The target is a bacterial toxin of the RelE/ParE family, from a type II toxin-antitoxin system. The site combines a strand and helix near its N-terminus, a strand-loop-strand segment, and its C-terminal tail.

Target sequence: MENLRLTKQALGQLKKLNKSDKNTAKNIKSVLLSLNSGNITGEVLQGYSSFFKIRIGKFRLIHTTIDGILIVAIIEKRETVYKTFKHLVKNSDFLNL

The starting binder is a nanobody, numbered sequentially rather than by an antibody scheme: QVQLVETGGGLVQTGGSLRLSCKASGRTSNPAIMGWFRQAPGKERDFVAKITWRRRTPTYADSVKGRFTISRDNASNMVYLLMNNLKPEDTAVYYCAALVLDYEGGVIPEPKMYWGQGTQVTVSS

In silico complex, binder last:
């Protein structure tokens, strides 16, 4: 019913957290609901105008919209989120245009 | 699992026009974005134009705005680049590209880019 989709990376992180840190997983799920309903949006990622970032404790959520579909591209620890993001952008030339 | 085949390249005089075509084939899903990049000798590959599947929203590089038009025929999975008022600096190999979003059980495993082999466009004086 919803137009929100998660990448394999994002879903995998959420599944891992659901087992190892249920409070963080619960917080991420709450953010996903708010994002899907349009109640929140991330701040524009500097240098990448098609991507948005939301802070969730020690984690970061990066989202984008392609062809009207809201995509949660990355859920990752703050220390590694930009490395993961740069790998995604390098492999997807259309996404940073 | 998507194959892209470009046609329509060639030699044209300055001020001339060409239309490139790209056919996407494969059995999974329609690409969410299709478009064109180009690479001149000794240069990095540059974005030219893209168009989205459902909304058909075009985006152009500044250097081609007003001269190039991208369009898409969803029924035939074709994308076209009409290039008018061609200049020698438009000389390059033009690559068709597609971004595919595979929705496996409501999950996108990873956005995938597919590339054609390229077609040469040469604009002579």
């Amino acid at each position: 019913m919803e137009n929100l989709r998660l990448t394999k990376q994002a879903l995998g992180q959420l599944k891992k957290l659901n087992k190892s840190d249920k409070n963080t997983a619960k917080n991420i799920k709450s953010v996903l609901l708010s994002l899907n309903s349009g109640n929140i949006t991330g701040e524009v990622l500097q240098g990448y105008s098609s991507f948005f970032k939301i802070r969730i404790g020690k984690f970061r959520l990066i989202h984008t919209t392609i062809d009207g579909i809201l995509i949660v591209a990355i859920i990752e620890k703050r220390e590694t989120v930009y490395k993961t993001f740069k790998h995604l952008v390098k492999n997807s030339d259309f996404l940073n245009l | 699992q998507v194959q892209l085949v470009e046609t329509g390249g060639g030699l044209v005089q300055t001020g001339g026009s060409l239309r490139l075509s790209c056919k996407a084939s494969g059995r999974t899903s329609n690409p969410a974005i299709m478009g064109w990049f180009r690479q001149a000798p000794g240069k990095e590959r540059d974005f030219v134009a893209k168009i989205t599947w459902r909304r058909r929203t075009p985006t152009y590089a500044d250097s081609v705005k007003g001269r190039f038009t991208i369009s898409r025929d969803n029924a035939s999975n074709m994308v076209y680049l009409l290039m008018n008022n061609l200049k020698p600096e438009d000389t390059a190999v033009y690559y068709c590209a597609a971004l595919v979003l595979d929705y496996e059980g409501g999950v996108i495993p990873e956005p995938k880019m597919y590339w054609g082999q390229g077609t040469q466009v040469t604009v002579s004086s």

All structures and binding changes here are computed predictions, not measurements. Every swap is in the binder, and each mutant is built on the running best, initially the starting design.

Problem: What happens with K50I and R55K in CDR2, plus V107L in CDR3?

Solution: The mutant scores below the starting design and cannot be placed reliably on the target. Originally, binder Lys50 hydrogen-bonds to the backbone of target Phe94, Arg55 bonds through its backbone to target Asp67, and Val107 rests against target Leu11. Isoleucine cannot make lysine's side-chain bond, but no swap can be singled out.

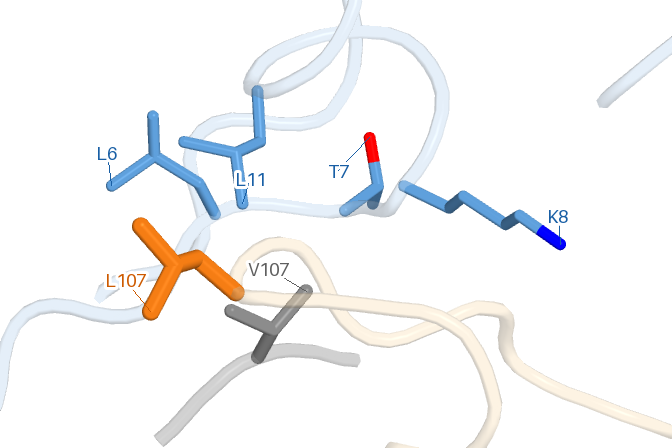
V107L, overlaid on the earlier pose near target Leu6, Lys8 and Leu11, with the old side chain gray, the new one orange and target residues blue. Here and below, any dashes link polar atoms that lie close in one sampled model; the description keeps to bonds found in a majority of the models.

Problem: What does P109L do in CDR3?

Solution: The predicted effect is positive, and Leu109 joins the running best. Proline only grazes target Lys8, and leucine finds no lasting partner, so contacts do not explain the gain. Removing proline's ring may free the loop's backbone.

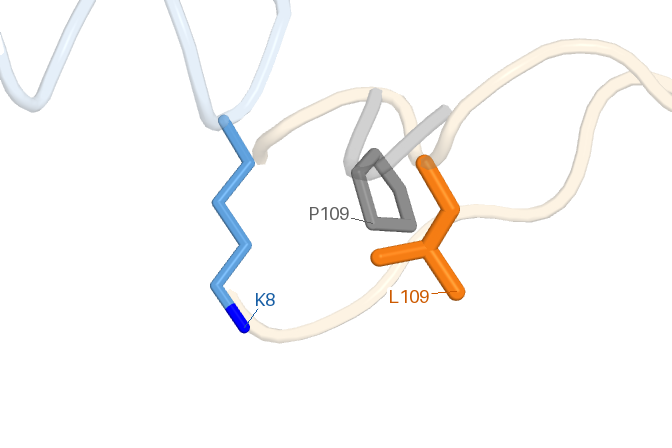
P109L beside target Lys8.

Problem: How does V107I fare in the same loop?

Solution: It scores about level with the running best and is not kept. Both side chains lean on target Leu11, and the extra carbon seems to add little here.

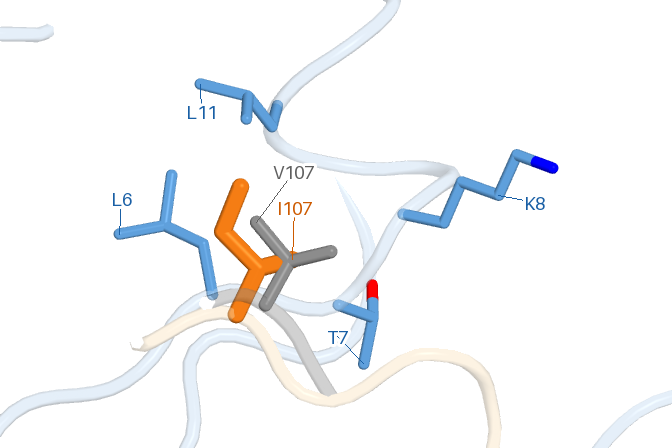
V107I with target Leu6, Thr7, Lys8 and Leu11.

Problem: What follows from G35V in CDR1 with I108M in CDR3?

Solution: The calculation disfavors the pair. Val35 reaches target Leu97. Met108 keeps target Ile71 and adds Thr7 and Phe94, but loses isoleucine's Arg5 contact and backbone bond to Lys8. Despite gains elsewhere, including a salt bridge from binder Arg54 to target Asp67, binder Ile33 and Phe37 both leave target Phe94. Disturbing that aromatic ring's surroundings may be the cost.

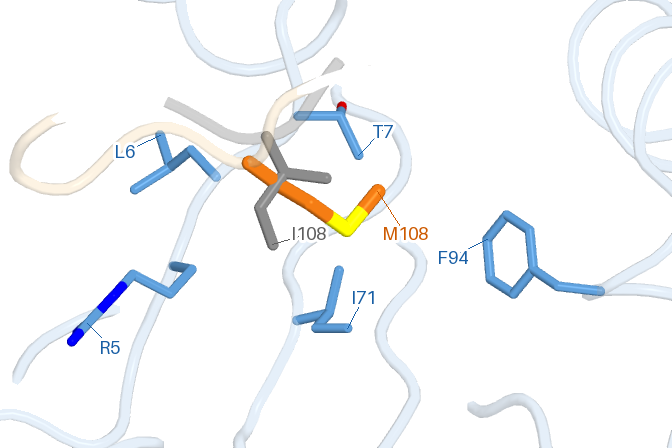
I108M among target Arg5, Leu6, Thr7, Ile71 and Phe94.

Problem: What about L101I, Y103S and V107I, all in CDR3?

Solution: This mutant scores below the running best. Positions 101 and 107 retain target Ile66 and Leu11, respectively, but little Ser103 hardly reaches target Arg5, against which tyrosine lay. Binder Trp115 also loses target Asp93. The missing tyrosine ring is a plausible cause, though it is not tested alone.

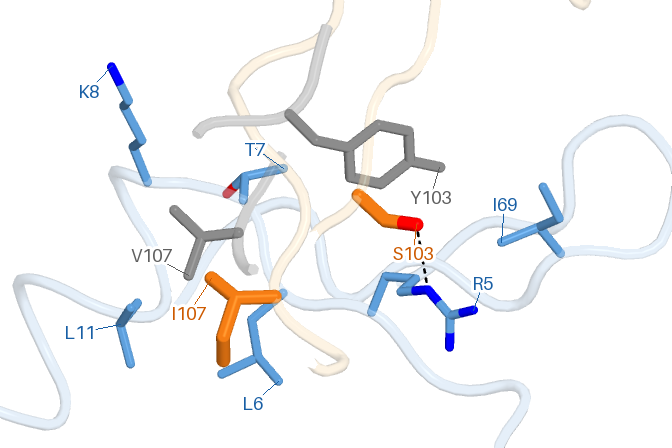
V107I and Y103S near target Arg5, Leu11 and Ile69.

Problem: What does A97Y do at the base of CDR3?

Solution: The predicted effect is strongly negative. Binder Ala97 sits against target Phe94, and with tyrosine no dependable complex emerges. The likely reason is crowding: a methyl group leaves room for the target's ring, whereas a second ring would compete for it.

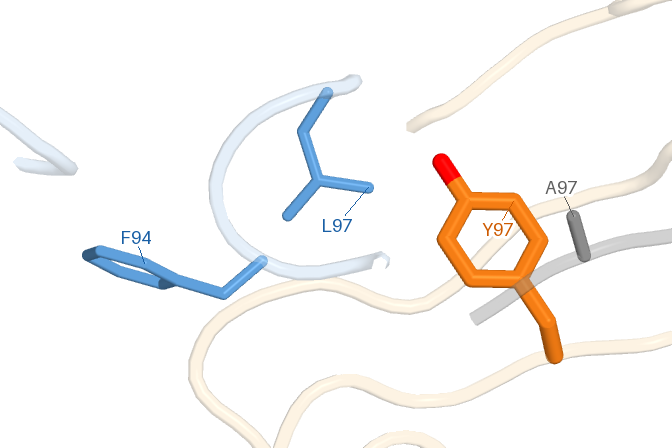
A97Y with target Phe94 and Leu97.

Problem: How do G35Q, T52P and L101I, one in each CDR, fare together?

Solution: They score far below the running best, with an uncertain binding mode. Beforehand, binder Gly35 lies just beside target Phe94, Thr52 hydrogen-bonds to target Asp67, and Leu101 meets target Ile66. Glutamine could crowd the ring and proline could distort CDR2, but their effects cannot be separated.

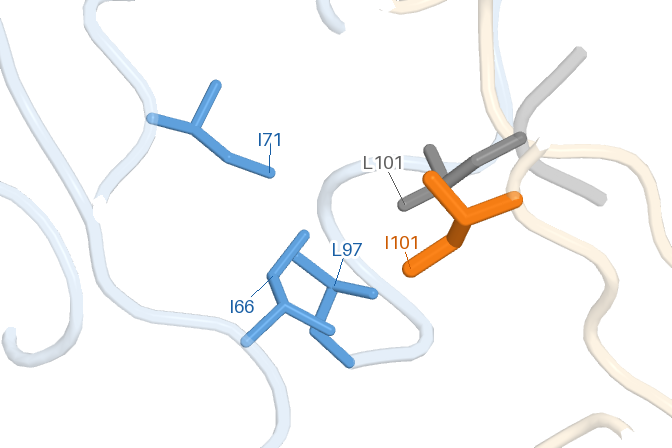
L101I near target Ile66, Ile71 and Leu97.

Problem: What comes of I33L in CDR1, R55K in CDR2 and A98V in CDR3?

Solution: The combination is disfavored by the calculation, and its placement is unresolved. In the running best, binder Ile33 spans target Ile66 and Phe94, Ala98 skims Phe94, and Arg55 bonds to target Asp67 through its backbone. Even conservative swaps may upset a closely fitted surface.

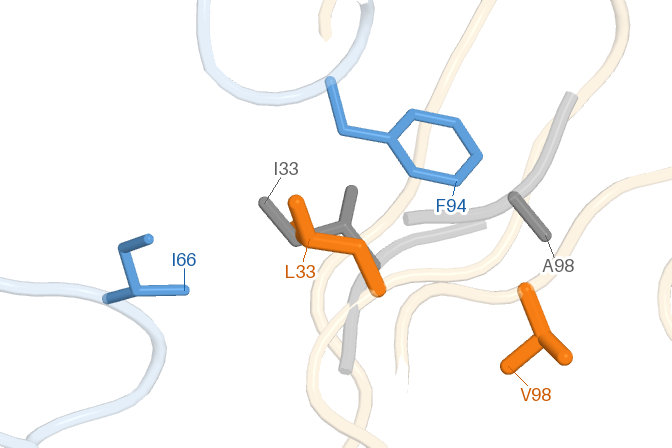
I33L and A98V with target Ile66 and Phe94.

Problem: What happens with M34F in CDR1, plus T52V and R55I in CDR2?

Solution: The predicted effect is large and negative, and no trustworthy pose remains. Binder Met34 has only marginal contact with target Phe94, while Thr52 and Arg55 engage target Asp67. Valine lacks threonine's hydroxyl, and two greasy side chains may suit that acidic loop poorly, though Phe34 could also contribute.

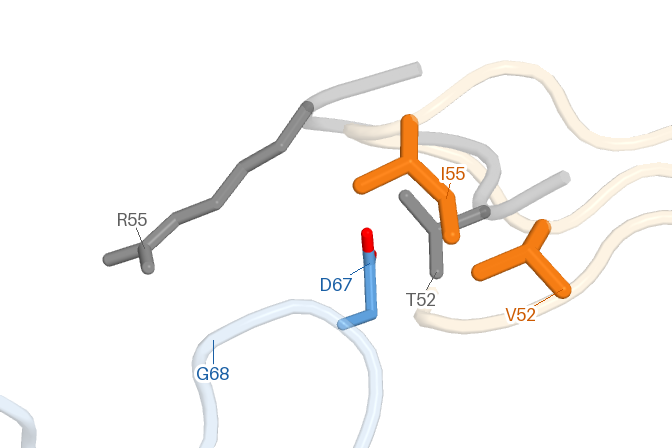
T52V and R55I beside target Asp67 and Gly68.

Problem: And G35L, R55H and Y103F, spread across the CDRs?

Solution: The calculation strongly disfavors them and settles on no clear pose. Phe103 preserves the ring that lay against target Arg5, and histidine retains the backbone that bonded to target Asp67. Leu35 adds bulk beside target Phe94. Every enlargement of Gly35 so far accompanies a loss, although always alongside other swaps.

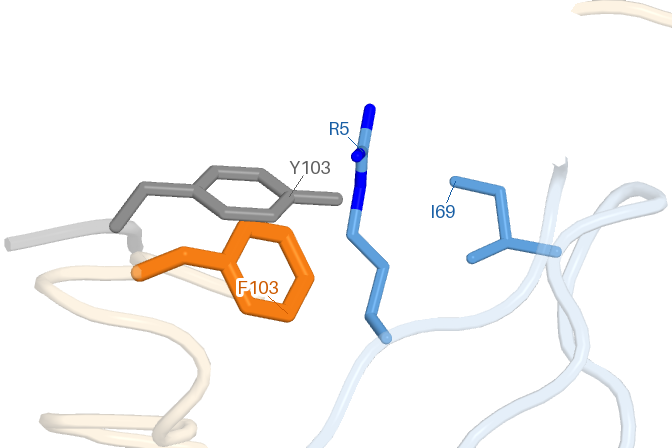
Y103F, overlaid on the earlier pose, with target Arg5 and Ile69.

Problem: What do G106P, I108V and M113E do to CDR3?

Solution: The mutant scores far above the running best, and all three swaps carry forward. Unlike glycine, Pro106 makes a backbone bond to target Leu6. Val108 keeps its own Leu6 bond and its contacts with target Arg5 and Ile71, adding Thr7 but losing the Lys8 bond. Glu113 preserves methionine's packing on target Ser92 and Phe94 while hydrogen-bonding to Ser92 and the backbones of Asp93 and Phe94.

These bonds plausibly outweigh repulsion from target Asp93, though credit belongs to the set. Binder Lys50 and Thr52 lose their hydrogen bonds, so those appear dispensable.

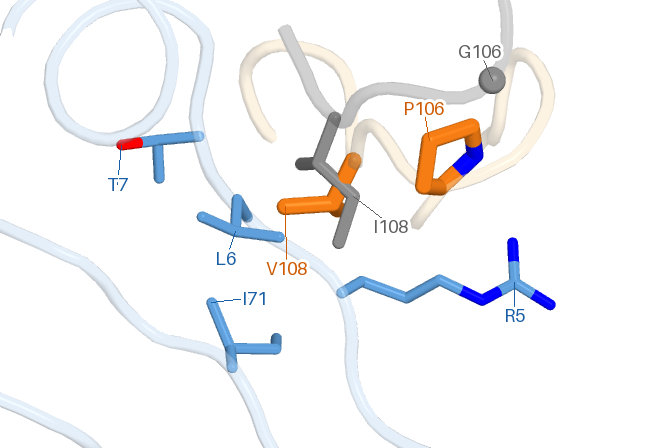
I108V and G106P along target Arg5, Leu6, Thr7 and Ile71.

Problem: What follows from R55E in CDR2 and P111I in CDR3?

Solution: The pair is favored by the calculation and enters the running best. Glu55 loses arginine's backbone bond to target Asp67. Ile111 brushes target Ile66, Ile71 and Leu95, where proline brushed only Leu95, and binder Leu101 gains target Ile69 and Ile71. Better hydrophobic packing may account for the gain.

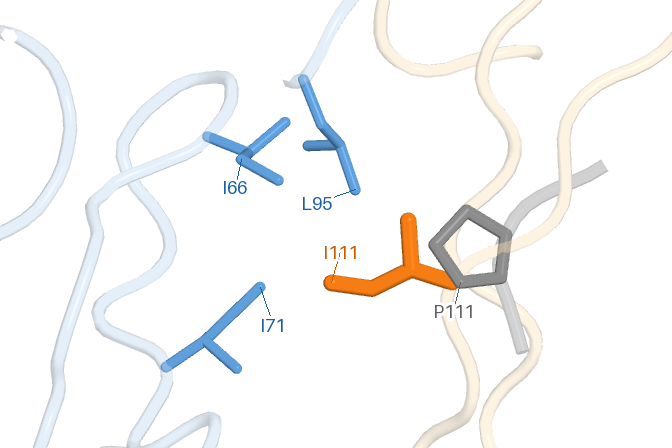
P111I near target Ile66, Ile71 and Leu95.

Problem: How do P31I in CDR1, P58I in CDR2 and V107I in CDR3 fare?

Solution: Their predicted effect is positive, and all are kept. Neither proline has a steady partner; Ile31 only grazes target Asp67, and Ile58 stays clear. Ile107 keeps valine's backbone bond to target Leu6 and adds packing there. Binder Glu55 now bonds to Asp67 through its backbone, despite their like charges.

V107I was neutral earlier, when it faced target Leu11. Its new surroundings may matter, or the proline swaps may supply the gain.

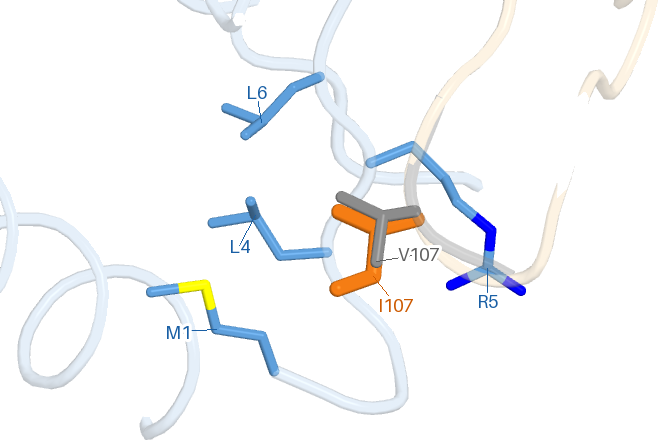
V107I beside target Met1, Leu4, Arg5 and Leu6.

Problem: What does E104D do in CDR3?

Solution: The predicted effect is negligible, and Glu104 stays. The shorter aspartate gives up glutamate's packing and salt bridge with target Lys8. That pairing seems to matter little, perhaps because binder Glu110 also pairs with Lys8.

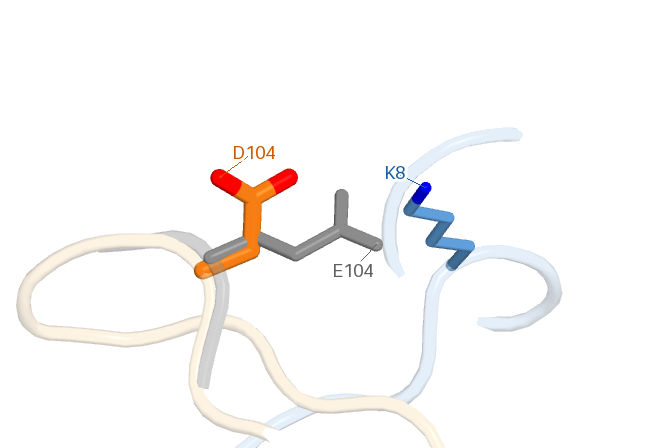
E104D with target Lys8.

Problem: What about L99R, E104S and V108N in that loop?

Solution: They score far below the running best. Arg99 keeps target Ile66 and Phe94 but loses Leu95, bringing charge into a hydrophobic patch. Polar Asn108 keeps target Leu11 but loses Lys8, and the salt bridges to Lys8 from binder positions 104 and 110 both vanish. Misplaced polarity and lost charge pairing could each contribute.

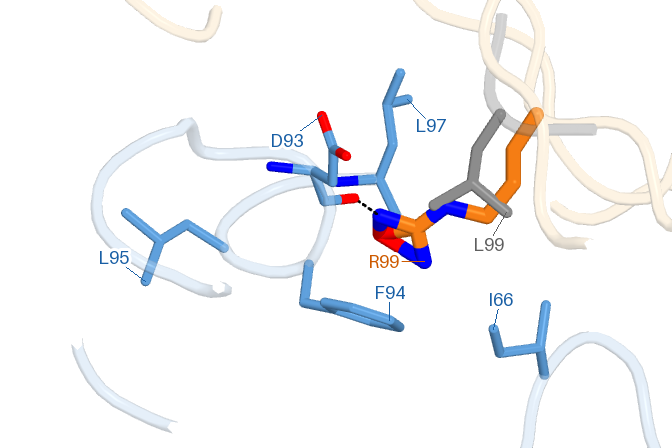
L99R among target Ile66, Asp93, Phe94, Leu95 and Leu97.

Problem: What happens when E55R, I111P and E113M restore the starting residues?

Solution: The calculation strongly disfavors the reversal. Arg55 keeps target Asp67 but loses Gly68, Pro111 trades target Leu95 for Ile66, and Met113 packs without glutamate's hydrogen bonds to the target's tail. Removing like-charge neighbors and regaining some packing elsewhere does not compensate, which suggests that the lost bonds and packing matter more.

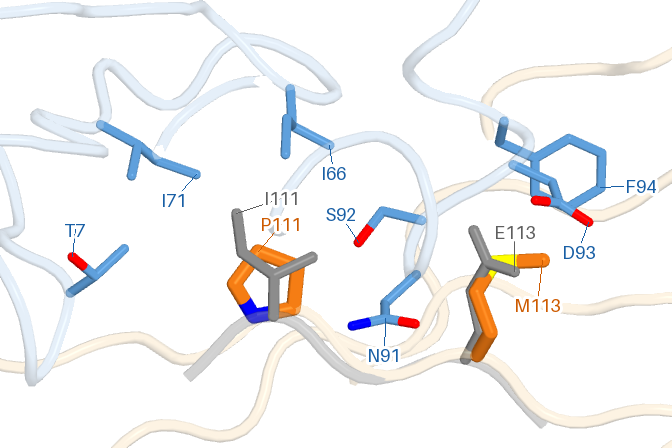
E113M and I111P near target Ile66, Ser92, Asp93 and Phe94.

The best design overall carries P31I, R55E, P58I, G106P, V107I, I108V, P109L, P111I and M113E. It scores far above the start, with a confidently predicted interface: QVQLVETGGGLVQTGGSLRLSCKASGRTSNIAIMGWFRQAPGKERDFVAKITWRERTITYADSVKGRFTISRDNASNMVYLLMNNLKPEDTAVYYCAALVLDYEGPIVLEIKEYWGQGTQVTVSS

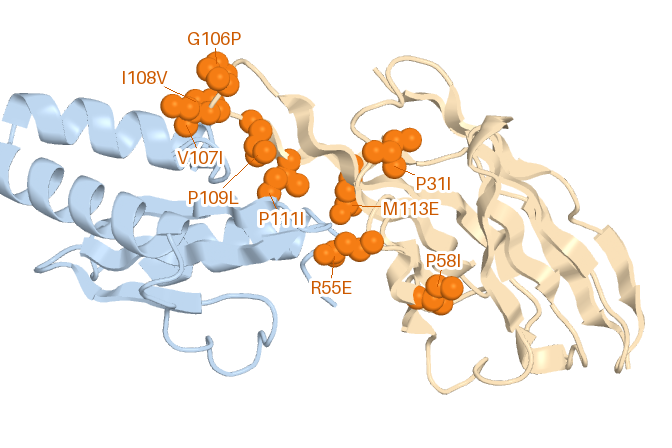
The final complex, with the target pale blue, the binder pale orange and changed side chains as orange spheres.

The predictions favor a hydrophobic cradle for target Phe94 and the nearby Ile66, Ile71 and Leu95, built from binder Ile33, Phe37, Leu99, Leu101 and Ile111, with a small residue at 97 and probably at 35. Along the target's N-terminal strand, they favor backbone pairing and aliphatic side chains at 107 to 109, with Leu109 now making contacts that Ile108 originally held. Binder Tyr103 covers target Arg5, and an acidic partner suits target Lys8.

Binder Glu113 supplies hydrogen-bond acceptors for the target's tail, while CDR2 holds target Asp67 largely through backbone bonds. The main things to avoid appear to be bulk beside target Phe94, charge within the hydrophobic patch, and rejecting a hydrogen-bonding glutamate merely because a target aspartate lies nearby.